Designing a minibinder for a Helicobacter bilis antitoxin

The target is a YwqK family antitoxin from Helicobacter bilis.

Target sequence: MQGSCKGILKHGKFVGYYPSGILAWEVHYKDDKLHGRFSHFYPNGSPHFTGFYKDGVLHGDFTQYARDNTALKTTFKKGVLHNWLYVITEGKRIQALQYYYGKLTAQKYLN

Starting binder sequence: MSELEKLLKEYLDEVKSIDVAKEVRDLLIAYILLVFIRNYGMTYEEIVEKVKKFMPDLDENSEAFNILYILYQLGKGKEVQ

Predicted starting complex, target first:
């Protein structure tokens, strides 16, 4: 990082690219804090993971994609895993973990 | 090194370079390792061995390994039935 931005606060969308020119990541700031959606992409441009920040803290839905039509979906609240985490294959939830503010409270295999 | 091991190393190196919160990085690692077990046929023991080699800073008490172990053991429970 080059220097201090005392009179300049980050606000709005910021992006980064692979050397190929393909979009690599996209984040949003409000008053110098990460706030809103963040997204990252594989080098071929397909989605890698996406989630949300609220006032610099992980908050809201999170999805991570594998290249084989599998995904992981969960929720963050106050920076930690909260509620359900699903492993998804071919559009179907096949496993679930349940968290309460970062603590595992349940787990099950789904058919 | 096998092609599958080379692919694993490439993914772990990529994840190390991503600037994200620790909690996100833990999920990225845990899920990638689970995919290599379930979809590409590596054993859990092979994963532990290769992660020690490719990512020595990640210890097995990490949150990434905690999540991986839970998901892995849950899948084994179905097979035992």
């Amino acid at each position: 990082m080059q220097g201090s931005c005392k009179g300049i606060l980050k606000h709005g969308k910021f992006v980064g690219y692979y050397p190929s020119g393909i979009l690599a990541w996209e984040v949003h700031y409000k008053d110098d804090k990460l706030h809103g959606r963040f997204s990252h992409f594989y080098p071929n441009g397909s989605p890698h993971f996406t989630g949300f920040y609220k006032d610099g803290v992980l908050h809201g839905d999170f999805t991570q994609y594998a290249r084989d039509n599998t995904a992981l979906k969960t929720t963050f609240k106050k920076g930690v895993l909260h509620n359900w985490l699903y492993v998804i294959t071919e559009g179907k939830r096949i496993q679930a973990l349940q968290y309460y503010y970062g603590k595992l409270t349940a787990q099950k295999y789904l058919n | 090194m096998s092609e599958l091991e080379k692919l694993l190393k490439e993914y772990l190196d990529e994840v190390k370079s991503i600037d994200v919160a620790k909690e996100v990085r833990d999920l990225l690692i845990a899920y990638i390792l689970l995919v290599f077990i379930r979809n590409y046929g590596m054993t859990y023991e092979e994963i532990v061995e290769k992660v020690k080699k490719f990512m020595p800073d990640l210890d097995e008490n990490s949150e990434a390994f905690n999540i991986l172990y839970i998901l892995y053991q849950l899948g084994k429970g179905k097979e035992v039935q």

All structures here are computed, and each effect described reflects how a prediction model rates the interface rather than any measurement.

What happens when the binder takes the mutations A21P and E23P? Its loop residue Ala21 rests against the target's Leu58, and Glu23, in helix 2, against Phe76. The candidate outperforms the starting design in silico and becomes the parent sequence. Pro21 now also reaches the target's Tyr53, and Pro23 adds Leu58. Nonpolar rings probably suit this greasy patch, and they may also stiffen the turn into the helix.

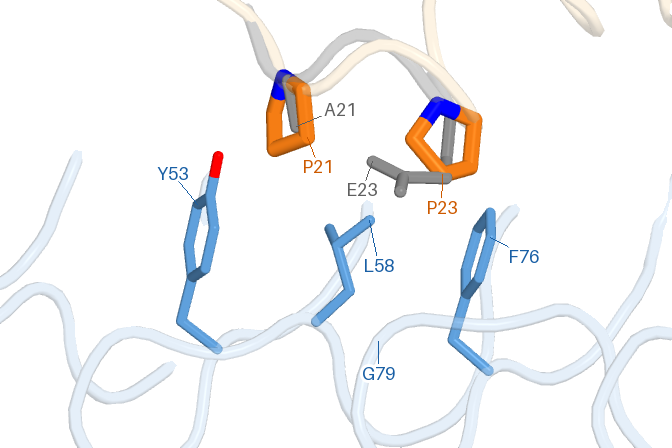
A21P and E23P near the target's Tyr53, Leu58 and Phe76, with old side chains gray, new ones orange and target residues blue. Here and below, any dashes link polar atoms that lie close in one sampled model; the text goes by what most predictions agree on, which may be fewer bonds.

How do Y40F and L74Q compare? The binder's Tyr40 only grazes the target's Arg67, while Leu74, in helix 4, lies against Gln95, Gln107 and Lys108. Predicted affinity is essentially unchanged, so the parent sequence stays. Phe40 finds no lasting partner, and Gln74 hydrogen bonds to both target glutamines. At this polar site, those bonds may make up for the lost packing.

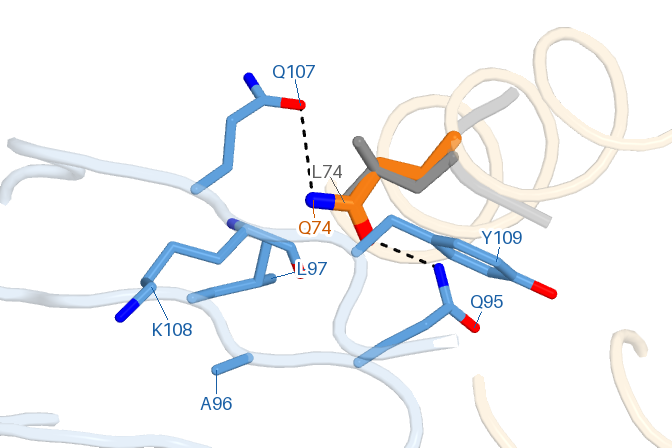
L74Q beside the target's Gln95, Gln107 and Lys108.

What about Y31Q, R38Q and Y40V, all in helix 2? Tyr31 sits among the target's Gln64, Ala66, Ala71 and Leu72, hydrogen bonding to Thr70 and the Ala71 backbone. Arg38 bonds to the target's Gln95, and Tyr40 skims Arg67. This candidate underperforms in silico and is dropped. The binder docks differently, with Gln31 at the target's Phe76 and Leu81 and the other new residues unengaged. Losing the ring at 31 may remove an anchor.

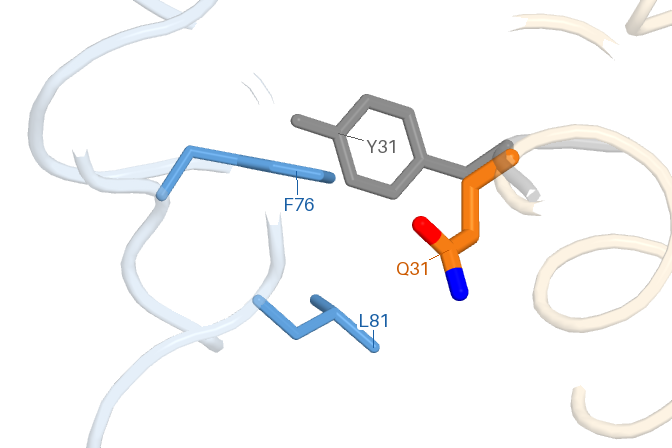
Y31Q in an overlay of parent and candidate, with the target's Phe76 and Leu81.

What do Y11Q, L27E and L28Q do together? Tyr11, in helix 1, hydrogen bonds to the target's His48 and Gln64. In helix 2, Leu27 nestles among the target's Phe62, Leu72, Phe76 and Leu81, while Leu28 touches Phe49 and Gln64 and bonds to the latter through its backbone. Predicted affinity is much lower, and the parent sequence is kept. In a new pose, Gln11 comes free, Glu27 meets the target's Gln64 and Leu72, and Gln28 bonds to Tyr99. Burying charged or polar groups against the hydrophobic sheet is probably costly.

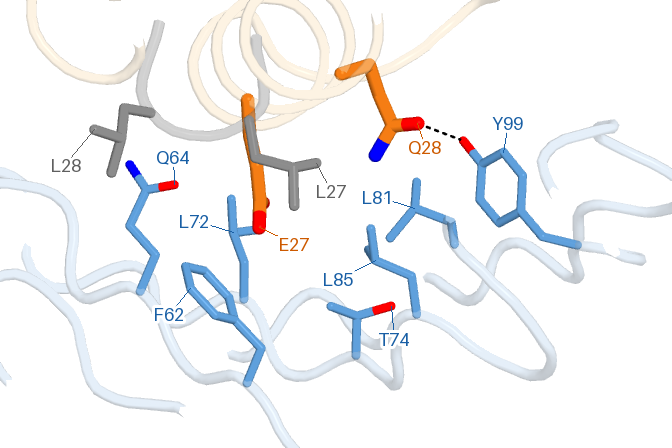
L27E and L28Q with the target's Phe62, Gln64, Leu72 and Tyr99.

How does the binder respond to Y31E and I70F? Tyr31 occupies its site between the target's Gln64 and Leu72, and the binder's Ile70, in helix 4, contacts Leu97, Leu104 and Gln107. The pair underperforms badly in silico and is discarded. Again the binder relocates, placing Glu31 by the target's Phe76 and Leu81 and Phe70 by Trp25, His40 and Phe49. Either the lost ring at 31 or the added bulk at 70 could be responsible.

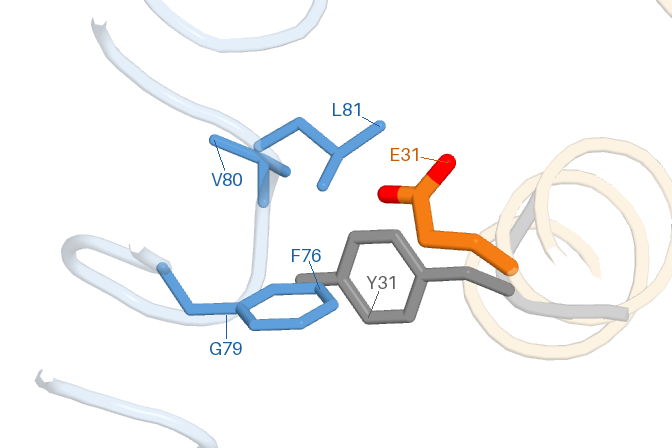
Y31E in an overlay of parent and candidate, near the target's Phe76 and Leu81.

Where do L27V, L34F and I70T lead? Leu27 fills the hydrophobic patch around the target's Phe62 and Leu72. Leu34, further along helix 2, hardly reaches the target's Val87 and Gln95, and Ile70 lies across Leu97, Leu104 and Gln107. Predicted affinity is higher, making this the new parent sequence. Val27 keeps the target's Leu72 and Leu81, Phe34 settles against Val87, and the binder's Thr70 retains Leu97 and Gln107. The larger ring at 34 may close a gap, although no mutation here is tested alone.

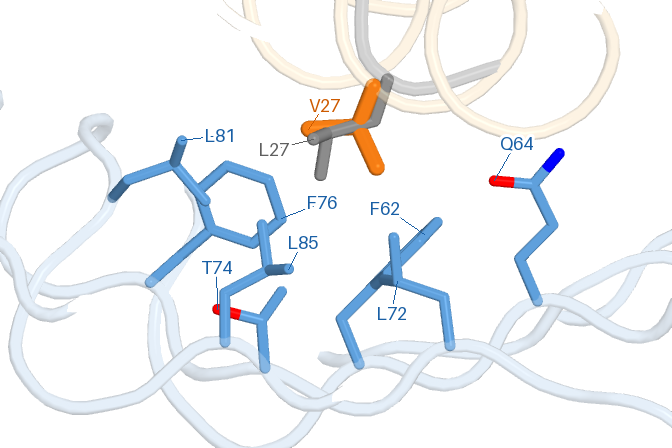
L27V among the target's Phe62, Leu72, Phe76 and Leu81.

What follows from V24K, N39A and L74F? In helix 2, Val24 presses into the target's Leu58, Phe62 and Phe76, and Asn39 hydrogen bonds to Asp68. Leu74 spans the target's Gln95 and the stretch from Gln107 to Tyr109. The candidate underperforms by a wide margin in silico and is set aside. It cannot be placed reliably, so its contacts are unknown. A charged lysine in such an oily site is a plausible culprit.

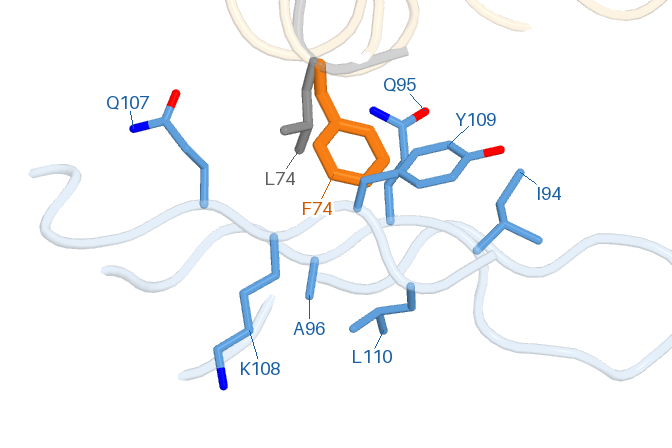
L74F overlaid on the parent complex, beside the target's Gln95, Gln107 and Tyr109.

How do E14F and R38L fare? Glu14, in helix 1, hydrogen bonds to the target's Tyr18, and Arg38 leans on Ile94. Predicted affinity is far lower, so neither mutation is kept. No trustworthy pose emerges to explain why, though both changes replace a charged residue with a greasy one at the interface's rim.

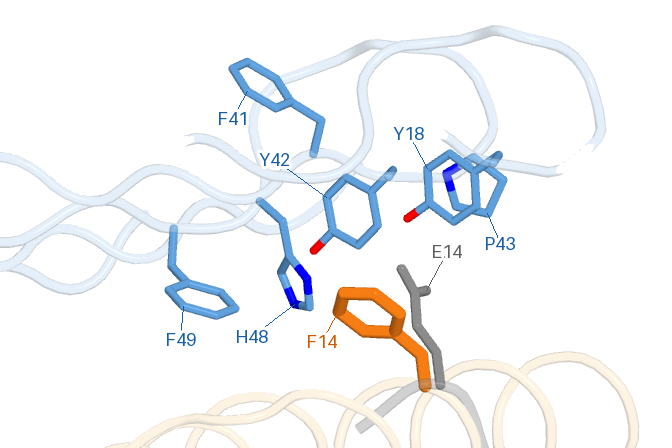
E14F overlaid on the parent complex, near the target's Tyr18, Tyr42 and His48.

What is the effect of Y11F with Y31R? Tyr11 now touches and hydrogen bonds to the target's Arg67. Tyr31 contacts the target's Gln64, Ala71, Leu72 and Val87, and bonds to Thr70 and the Ala71 backbone. In silico, the candidate greatly underperforms the parent sequence, which stays. Phe11 remains against Arg67 without the bond. Arg31 forms a salt bridge with the target's Asp68, but the binder's Leu28 and Asn39 lose their hydrogen bonds. A new charge pair seems a poor substitute for a well-seated ring.

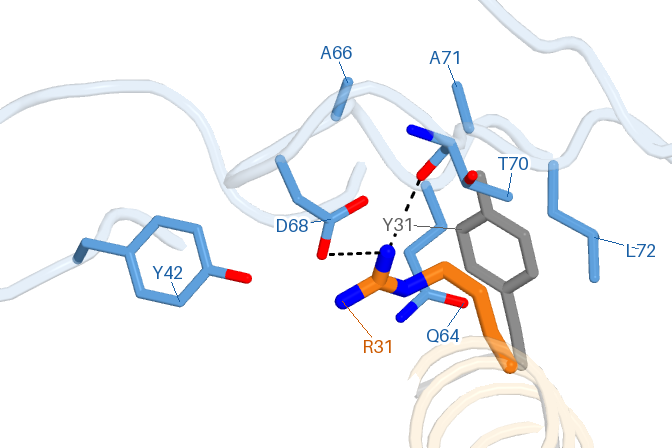
Y31R with the target's Gln64, Asp68, Thr70 and Leu72.

What do P23I, V27I and L74F bring? Pro23 touches the target's Leu58 and Phe76, Val27 touches Leu72 and Leu81, and Leu74 covers Gln95 and Gln107 through Tyr109. The result is a much lower predicted affinity, and the candidate is dropped. Ile23 trades the target's Leu58 for Leu81, Ile27 adds Phe76, and Phe74 lets go of Gln95. These modest shifts do not explain so large a fall, though the proline's rigidity may be missed.

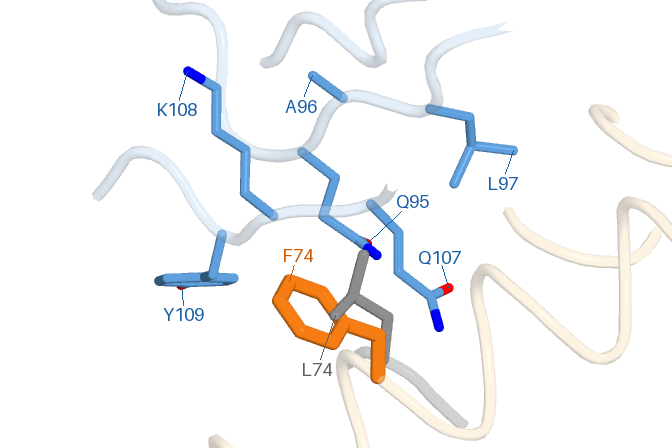
L74F near the target's Gln95, Gln107, Lys108 and Tyr109.

And if L74F is paired with L28V? Leu28 lies against the target's Phe49 and Gln64, and Leu74 has the same partners as before. This combination underperforms in silico, leaving the parent sequence in place. Both new residues keep their predecessors' contacts, including the backbone bond to Gln64, so the cause is unclear. Valine's weaker preference for helices could contribute, as could an awkward fit for phenylalanine.

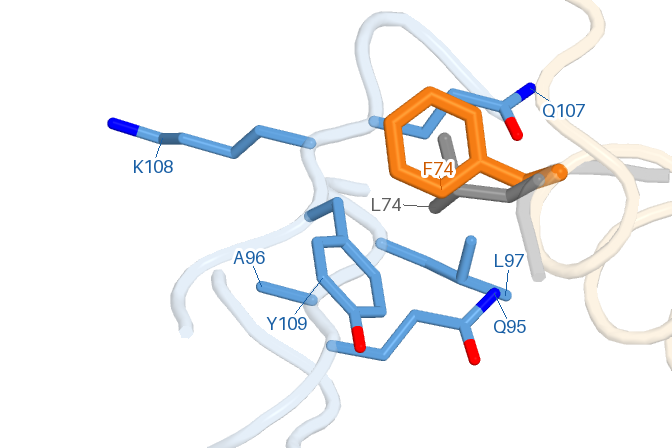
L74F alongside the target's Gln95, Leu97, Gln107 and Tyr109.

What comes of I18A and Y31F? The loop residue Ile18 touches the target's Phe49, and Tyr31 combines its ring contacts with hydrogen bonds to the target's Thr70 and Ala71. The candidate outperforms the parent sequence in silico and replaces it. Ala18 only brushes the target's His40 and Phe49, while Phe31 fits among Gln64, Ala66, Thr70, Ala71 and Leu72. The binder's Glu10 and Glu14 also gain salt bridges to the target's Arg67. The ring at 31 appears to matter more than its hydroxyl, though the gain could come from either mutation.

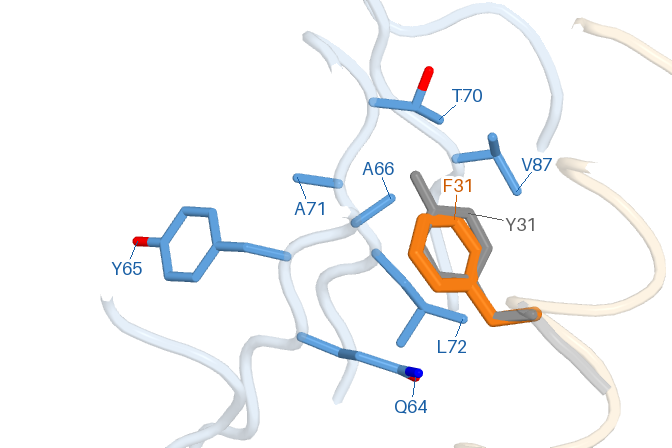
Y31F among the target's Gln64, Ala66, Thr70, Ala71 and Leu72.

How do V35A and N39D play out? Late in helix 2, Val35 rests on the target's Ala66 and Thr70, and Asn39 hydrogen bonds to Asp68 and Thr70. Predicted affinity is sharply lower, and neither is carried forward. The pose shifts, Ala35 loses contact, Asp39 merely grazes the target's Val80, and Glu10 and Tyr11 release Arg67. Alanine may be too short, and the new aspartate probably repels the target's Asp68.

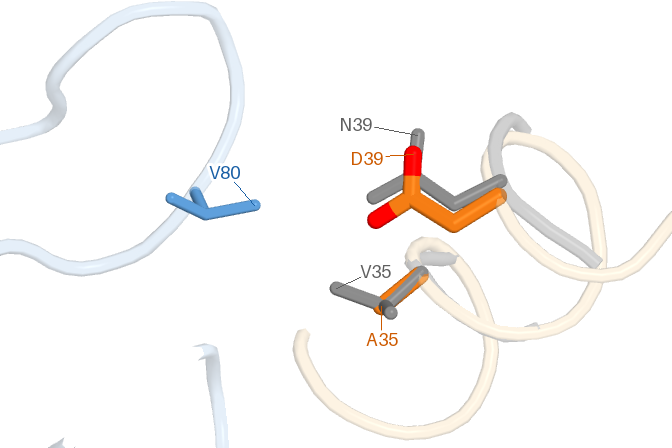
V35A and N39D in an overlay of parent and candidate, with the target's Val80.

What about E10P and Y11F in helix 1? Glu10 pairs with the target's Arg67, while Tyr11 touches Tyr42 and Arg67 and bonds to the arginine's backbone. The candidate underperforms in silico and is not kept. Pro10 has no stable contact, Phe11 scarcely reaches the target's Tyr42, and Glu14 loses its salt bridge too. Removing the charge and hydroxyl likely loosens the hold on Arg67, and proline may distort the helix.

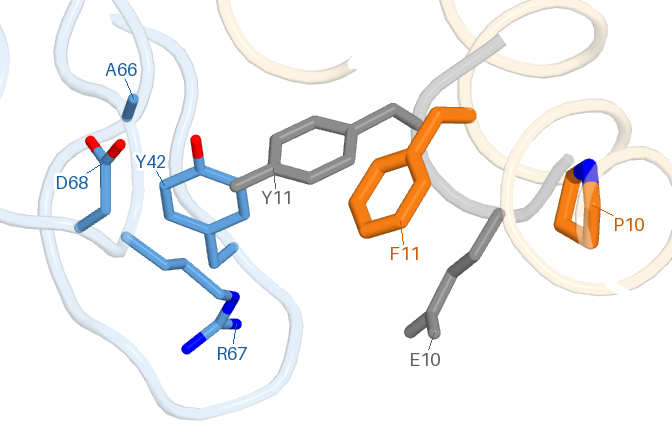
E10P and Y11F near the target's Tyr42 and Arg67.

How does the interface take F31W and R38Y? Phe31 is seated between the target's Gln64 and Leu72, beside Ala66, Thr70 and Ala71, and Arg38 touches Ile94. Predicted affinity ends up much lower, so the parent sequence stands. The binder adopts another pose, with Trp31 reaching the target's Phe62, Thr74, Leu81 and Leu85, and Tyr38 unattached. Tryptophan may be too large for the original site, although the change at 38 could share the blame.

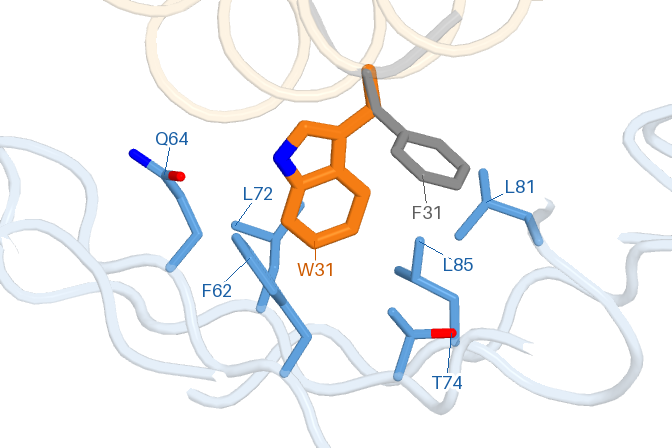
F31W in an overlay of parent and candidate, with the target's Phe62, Gln64, Leu72 and Leu81.

What do L28D and E63D change? Leu28 sits against the target's Phe49 and Gln64, whereas Glu63, in helix 4, makes only glancing contact with Tyr99. This pair underperforms severely in silico and is discarded. No dependable pose is found, but forcing a carboxylate against the target's Phe49 is a likely problem.

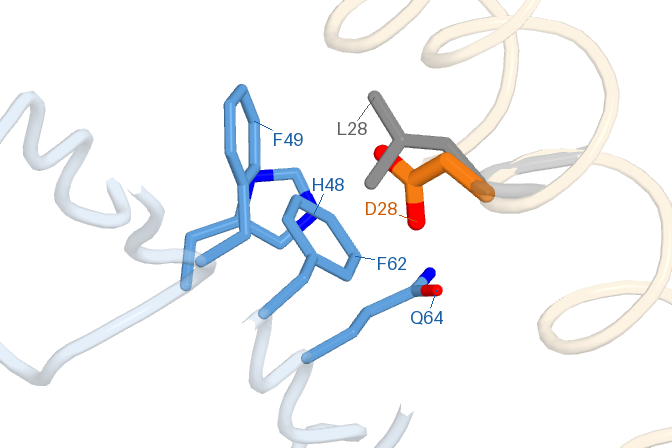
L28D overlaid on the parent complex, beside the target's Phe49, Phe62 and Gln64.

What results from E14D and E63I? Glu14 lies along the target's Tyr42 and forms a salt bridge with Arg67, while Glu63 skirts Tyr99. Predicted affinity is far lower, and the parent sequence is retained. The placement is too uncertain to show a cause. Aspartate might be too short to reach Arg67, but the mutation at 63 cannot be ruled out.

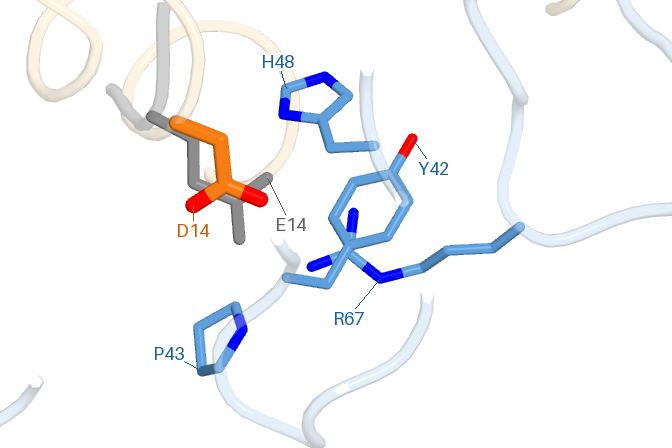
E14D overlaid on the parent complex, near the target's Tyr42 and Arg67.

The best design overall carries I18A, A21P, E23P, L27V, Y31F, L34F and I70T. It far outperforms the starting design in silico, with a confidently predicted interface.

Final binder sequence: MSELEKLLKEYLDEVKSADVPKPVRDVLIAFILFVFIRNYGMTYEEIVEKVKKFMPDLDENSEAFNILYTLYQLGKGKEVQ

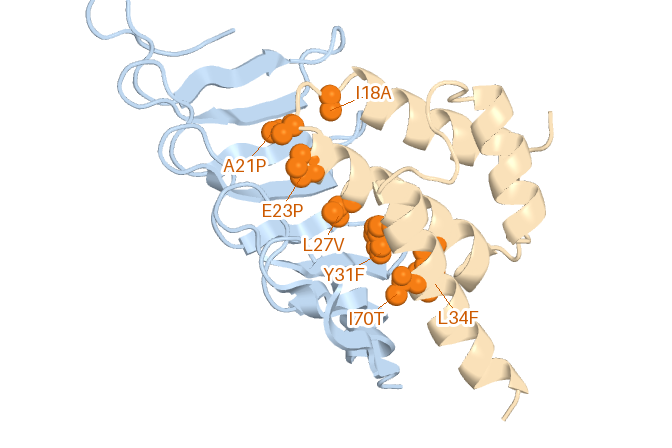
The final complex, with the target pale blue, the binder pale orange and side chains that differ from the start as orange spheres.

Because the mutations come in groups, the lessons for single positions are inferences. The predictions favor a hydrophobic face on helix 2 and the loop before it. Prolines at binder positions 21 and 23, valines at 24 and 27, and leucine at 28 cover the target's Phe49, Tyr53, Leu58, Phe62, Leu72, Phe76 and Leu81. Position 31 suits a single aromatic ring beside the target's Gln64 and Leu72, with Phe34 and Val35 extending the face to Val87 and Ala66. In helix 4, the binder's Thr70, Leu71 and Leu74 cover the region of the target's Gln95, Leu97 and Gln107, and glutamine appears tolerable at 74.

At the rim, the predictions favor polar partners: Glu10, Tyr11 and Glu14 around the target's Arg67, neutral Asn39 beside Asp68, and Arg38 left in place. They argue against charged or polar side chains at binder positions 24, 27, 28 and 31, tryptophan at 31, phenylalanine at 70 or 74, and a negative charge facing the target's Asp68.